Reading a minibinder interface on a HIT family protein

Our target is a HIT family protein from the Rhizobium/Agrobacterium group. The binding site takes in the N-terminal stretch and a neighboring strand, a central loop, and a long loop running into a helix near the C-terminus. Every structure and outcome here is a computational prediction, and none comes from an assay.

The target sequence is: MKFEQTIFRDDNPWFIGETRLSYLILNFDQSYLGRSILVPKNETPDLESLEEGAVGPLMLEVAQIGRHIKTEFKADRMNYASLGNVVAQLHWHLIPRYEDDLNWGAPPWPVREPRTPSDAERQSSIQRIRRVVALI

The starting design, a 94-residue minibinder, is: GVKFFAINLSDDYDVFSAEHEGWSYIFVFDRQGLVTVYFYELTPDPDAPIYKVQFNLPPGVDPEDFLEEALEKALEAKRSGRGKKAPNASKRRR

Modelled complex:
Amino acid sequence: MKFEQTIFRDDNPWFIGETRLSYLILNFDQSYLGRSILVPKNETPDLESLEEGAVGPLMLEVAQIGRHIKTEFKADRMNYASLGNVVAQLHWHLIPRYEDDLNWGAPPWPVREPRTPSDAERQSSIQRIRRVVALI
Amino acid sequence: GVKFFAINLSDDYDVFSAEHEGWSYIFVFDRQGLVTVYFYELTPDPDAPIYKVQFNLPPGVDPEDFLEEALEKALEAKRSGRGKKAPNASKRRR
Repeated sequence: MKFEQTIFRDDNPWFIGETRLSYLILNFDQSYLGRSILVPKNETPDLESLEEGAVGPLMLEVAQIGRHIKTEFKADRMNYASLGNVVAQLHWHLIPRYEDDLNWGAPPWPVREPRTPSDAERQSSIQRIRRVVALI
Repeated sequence: GVKFFAINLSDDYDVFSAEHEGWSYIFVFDRQGLVTVYFYELTPDPDAPIYKVQFNLPPGVDPEDFLEEALEKALEAKRSGRGKKAPNASKRRR
């Protein structure tokens, strides 16, 4: 299973934008406010399939975007995860975490009851993250 | 017709989005065959209510092939007032 090209288009209400190396999408589940998905434009199945020269620049983008989300959404920590068991195209989950969350000491999964944003909050969250995308 | 976007990349869910007649619909398919459709009015009000309806995906049906039927079920729930109010994750944390 791979990402459908229609995901990375301006007419997708959940598409945040693209950087030099990556696409960003807001996750439908905003139980972790600002939670996003980063998808490298280089369509490889996993991290170890990347050429060694490609890994560093990509991880720099992950860190830059993660820092912005952490600051903008006032997270206490960012969680970064690349899984791919079902969607076998390399991608990262960027998940803001808060110390006062009931599940602080546990991984962010599973999410028993996802919480989708209102239209206004979706647009606001996208604009807040998009501010860094044009600089990268 | 209504345009559907695949909008999520998760081992837990297949997720699609559509907008129709001033409303947004988010179709969430879990791995056990439960379909949840969240729906809400397209409005600048950040506190606008979010509704949901749930039903089962018929065995052997791919989520993508069920989207139009899922939308019809959500529209019926909206018309009948049968949608349940869902938690709104868009409340700002601080």

The binder's N-terminal loop runs past the target's I7, W14 and F28, while its sheet and later loops meet the target from E113 to E121. We compare each mutant with the current lead, initially this design.

We begin with T43I/D45Q. Binder T43 grazes the target's D119 and A120, and D45 grazes S118 and A120. The pair is predicted to be unfavorable for binding. Both new side chains stay peripheral, while binder Y38 loses its hydrogen bond to the backbone of target P114. The larger residues may unsettle this edge without adding useful packing.

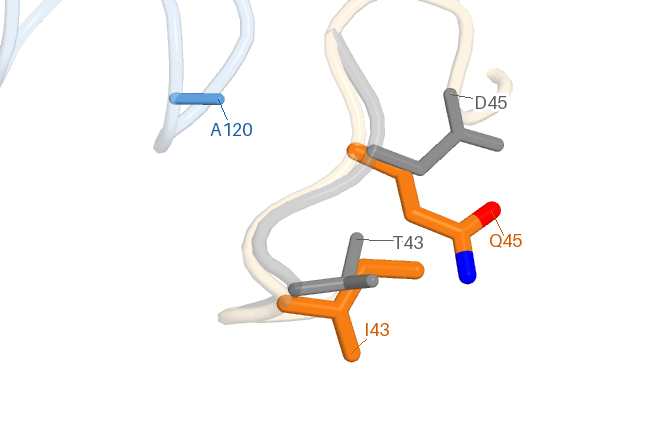
D45Q and T43I near target A120, with old side chains in gray, new ones in orange and target residues in blue. Only one of the repeated predictions is pictured each time, with dashes for its possible hydrogen bonds; only those that persist from model to model count as bonds in the text.

In K52H/A89Q, binder K52 starts with a salt bridge to target E113, and A89 rests against target R115. Here the substitutions keep predicted binding about steady. Histidine finds no stable partner and glutamine only brushes R115, so that salt bridge looks dispensable. We keep the starting design.

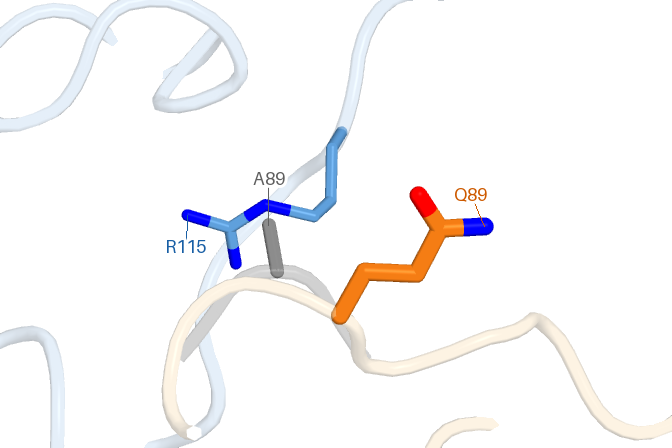
A89Q beside target R115, with the old binder laid onto the new pose.

F5R/R31M replaces binder F5, which lies on the target's D11, N12 and P13, and R31, which skims target V86. Computed affinity stays near that of the current lead, which remains in place. R5 forms a salt bridge with target D11 and hydrogen bonds to the backbone there and at T6, while M31 has no steady contact. Polar bonding may compensate for the lost aromatic packing.

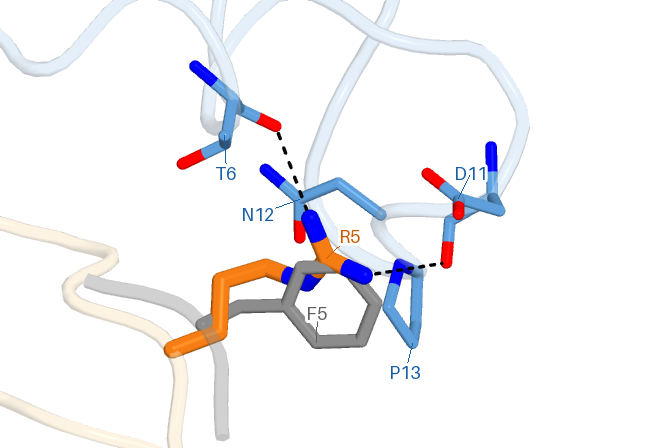
F5R with target T6, D11, N12 and P13.

Next comes A6L/N8D. Binder A6 touches target I7, and N8 hydrogen bonds to target N27 and packs against F28. The pair is predicted to be highly favorable for binding, and it becomes the current lead. L6 and D8 keep those same partners, but binder L9 now reaches target I7 and bonds to H91 through its backbone, and binder D11 gains target G84. Leucine offers more hydrophobic surface and aspartate is a strong hydrogen-bond acceptor, so either could help seat the loop.

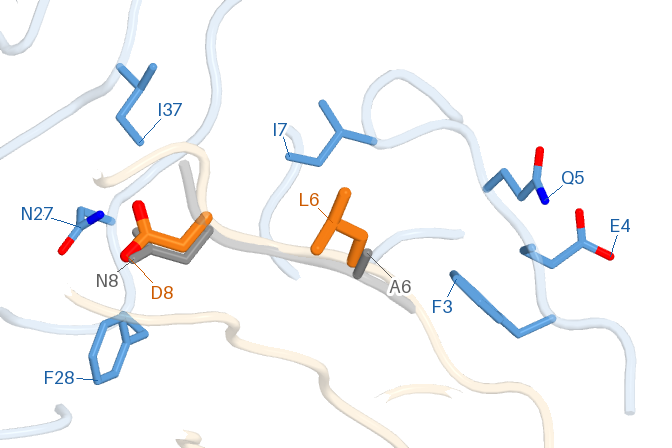
N8D and A6L among target residues including F3, I7, N27 and F28.

F5M/N88A changes binder F5, on the target's D11 to P13 stretch, and N88, whose backbone bonds to target R115. Here predicted binding drops. M5 holds only N12, and A88 barely reaches R115. Methionine offers neither a ring's broad face nor arginine's polar bonds, which may matter, though the lost bond at 88 could also contribute.

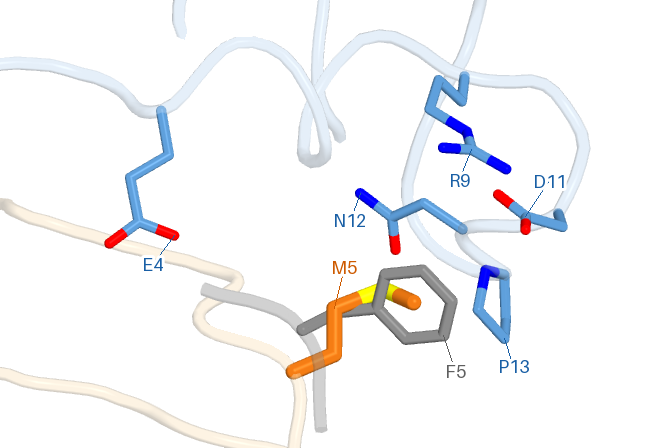
F5M near target R9, D11, N12 and P13.

In F4L/E64R, both original binder residues lie by target F3, with F4 grazing it and E64 packed against it. Modelled affinity is roughly retained, and the current lead stays. L4 packs on F3 and makes a backbone hydrogen bond with target E4, whereas R64 loses touch with the target. The gain and loss may cancel.

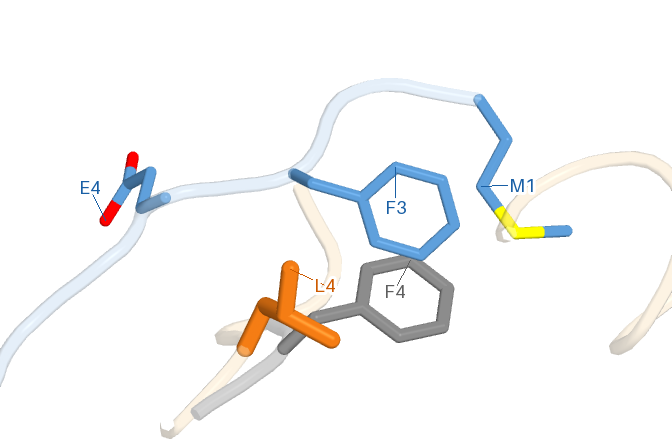
F4L beside target M1, F3 and E4.

S17I/R92G alters binder S17, in light contact with target P13 and W14, and R92, salt-bridged to target D101. This is predicted to be strongly unfavorable. I17 packs on P13 and W14, G92 makes no steady contact, and binder R93 takes up bridges to target D100 and D101. Those contacts do not explain so large a fall. Crowding at 17 and a looser tail are both possible.

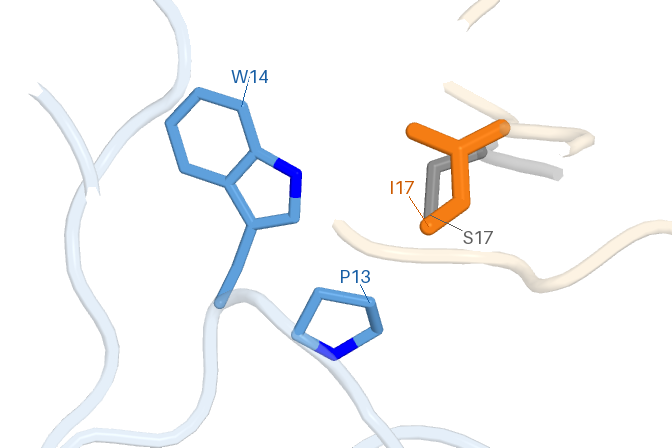
S17I against target P13 and W14.

Now take I7N/Y40H. Binder I7 leans on target W14, and Y40 on target S118 and D119. Here computed binding holds about level, and neither substitution is kept. N7 retains W14, adds packing on F28 and bonds to its backbone. H40 keeps both partners and bonds to the backbone of D119. Both positions seem to accept a polar residue that finds a hydrogen bond.

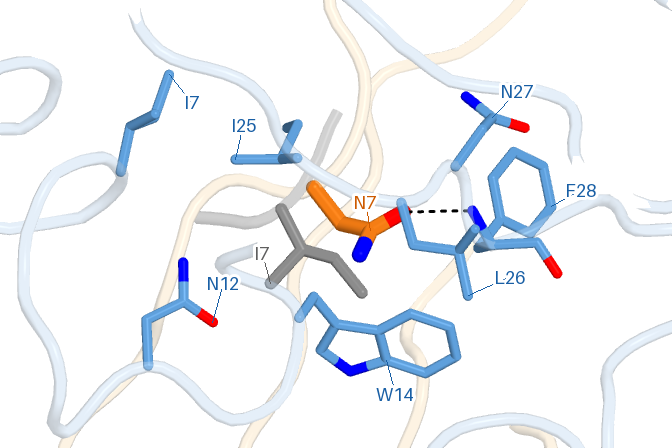
I7N among target residues including W14, N27 and F28.

L42A/K91Q changes binder L42, which touches target D119, and K91, which has no steady partner. Predicted affinity is much the same, so the current lead stands. Alanine still reaches D119, and glutamine just brushes target L33. Leucine's bulk and this lysine's charge apparently contribute little.

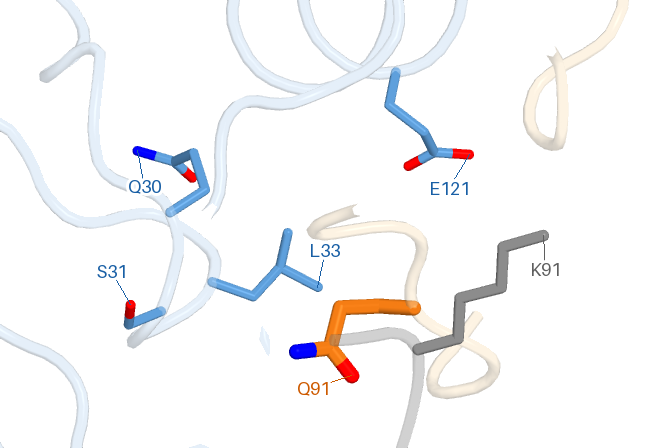
K91Q near target Q30, S31, L33 and E121.

With K91R/R93Y we stay in the binder's tail, where neither K91 nor R93 holds a steady contact in the current lead. The pair is favorable for predicted binding, and we carry both forward. R91 forms salt bridges with target D100 and D101, while Y93 lightly touches target L33, A120, E121 and S124. Far away, the backbone of binder L6 gains hydrogen bonds to target T6 and N12. Arginine's broad guanidinium group plausibly spans the adjacent acids better than lysine's amine, though tyrosine may share the credit.

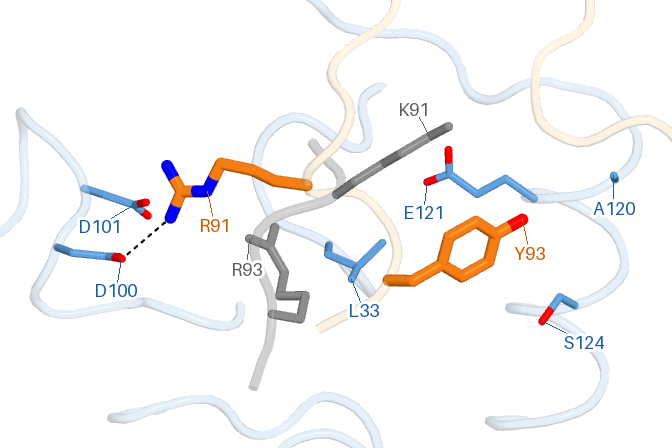
R93Y and K91R with target L33, D100, D101 and E121, the old binder laid onto the new pose.

E19Q/R91K changes binder E19, packed on target P13, and R91, paired with the target's D100 and D101. Here modelled binding falls. Q19 keeps its contact, but K91 holds neither acid, and the backbone bonds from binder L6 disappear. This suggests that positive charge alone is insufficient at 91, although E19Q prevents a clean test.

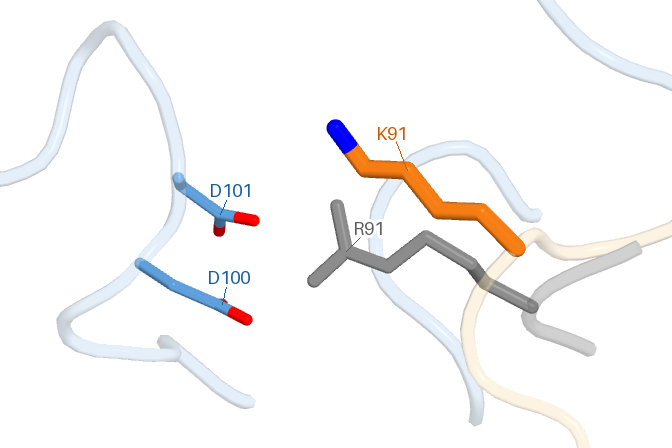
R91K by target D100 and D101.

In D11L/Y93W, binder D11 starts out packed along target G84 to V86 and hydrogen bonded to the backbone of N85, V86 and V87. Y93 has only its glancing contacts around target L33 and E121. Predicted affinity is diminished relative to the current lead. L11 packs on target L83, N85 and V86 without those bonds, and W93 has no steady partner. A carboxylate can accept hydrogen bonds from a row of backbone amides and leucine cannot, which likely accounts for part of the loss.

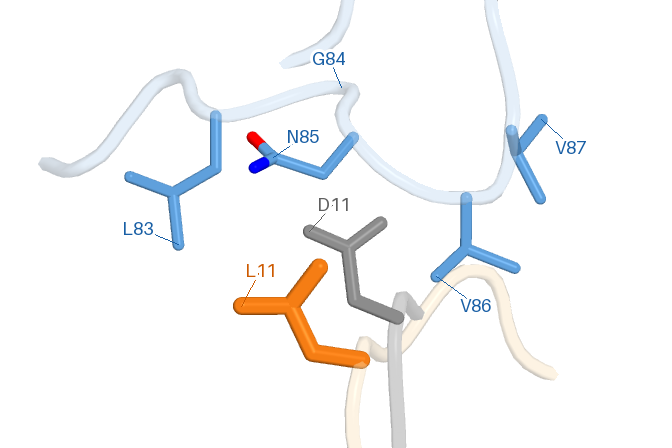
D11L along the target loop from L83 to V87.

Consider L6P/D8A. Binder L6 packs on target F3 and I7, with backbone bonds to T6 and N12, while D8 engages target N27 and F28. The pair is predicted to be very unfavorable. P6 touches target E4 and I7 but makes neither backbone bond, and A8 has no steady contact. Proline lacks an amide hydrogen and alanine cannot bond through its side chain, so both may loosen the loop.

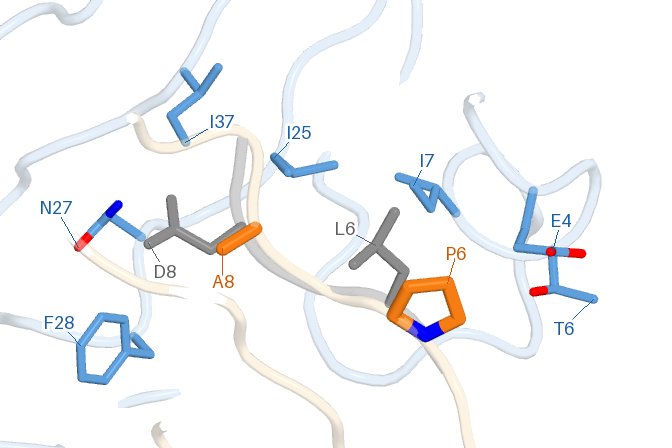
L6P and D8A near target E4, I7, N27 and F28.

D8G/L42R replaces binder D8, at target N27 and F28, and L42, at target D119. Here computed binding falls sharply. G8 loses both partners, and R42 keeps D119 but sits near the like charge of target R122. Both mutants that strip the side chain from position 8 fare much worse, which points to it as an anchor, though neither isolates it and repulsion may add to this loss.

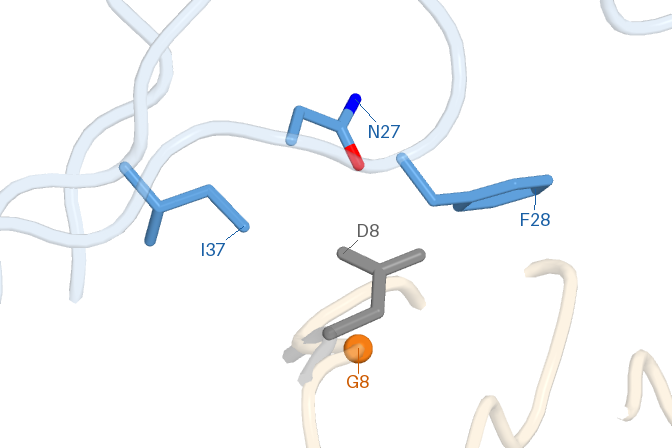
D8G with target N27, F28 and I37.

In F5Y/L67V, binder F5 covers target T6, D11, N12 and P13, and L67 touches target F3. Expected affinity is essentially retained, and the current lead is unchanged. Y5 preserves the packing and adds hydrogen bonds to target D11, while V67 still touches F3. The new bonds may only repay the cost of taking the hydroxyl out of water.

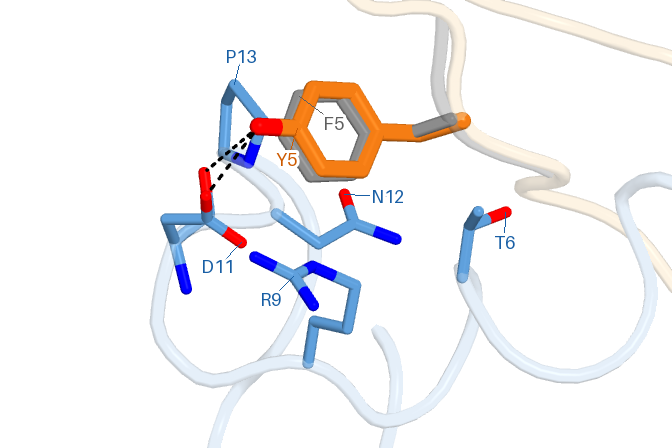
F5Y against target T6, D11, N12 and P13.

I7W/K52R changes binder I7, on target W14, and K52, bridged to target E113. The pair is predicted to be highly unfavorable. W7 packs on W14 and F28, R52 barely reaches E113, and neighboring binder L6 loses target I7 and its bond to N12. Since losing the E113 bridge is tolerated in an earlier mutant, the likelier cause is a bulky indole displacing the loop.

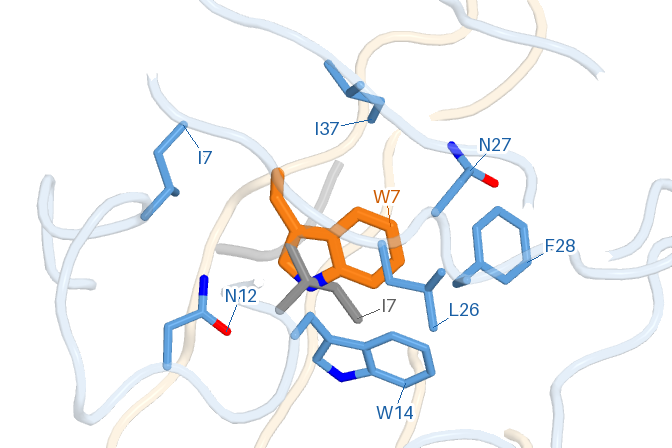
I7W among target residues including N12, W14 and F28.

The best design overall is A6L/N8D/K91R/R93Y. It has a confidently modelled interface and is predicted to bind far better than the starting design.

Its sequence is: GVKFFLIDLSDDYDVFSAEHEGWSYIFVFDRQGLVTVYFYELTPDPDAPIYKVQFNLPPGVDPEDFLEEALEKALEAKRSGRGKKAPNASRRYR

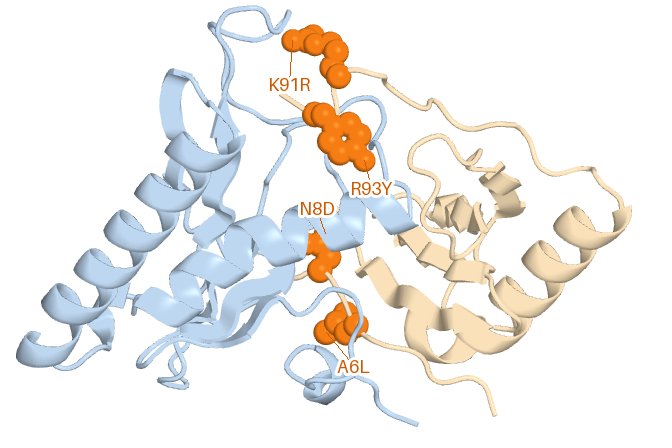
The final complex, with the target in pale blue, the binder in pale orange and the side chains that differ from the start as orange spheres.

So what does this target want? Bearing in mind that every substitution is tested in a pair, the predictions favor a well-seated N-terminal binder loop. That means leucine at 6 against target F3 and I7, aspartate at 8 for N27 and F28, L9 packed toward I37 and H91, and aspartate at 11 for the backbone of N85 to V87. Binder position 5 accepts an aromatic ring or arginine, and position 7 a medium-sized side chain beside target W14. In the tail, the predictions favor arginine at 91 for target D100 and D101, accompanied by tyrosine at 93. The binder's sheet supplies further packing on target T116 to D119, with some latitude at binder positions 40 and 52.

The predictions argue most strongly against proline at binder position 6, tryptophan at 7, alanine or glycine at 8, and the combination S17I/R92G. They also caution against methionine at 5, leucine at 11, lysine in place of R91, and larger residues together at 43 and 45.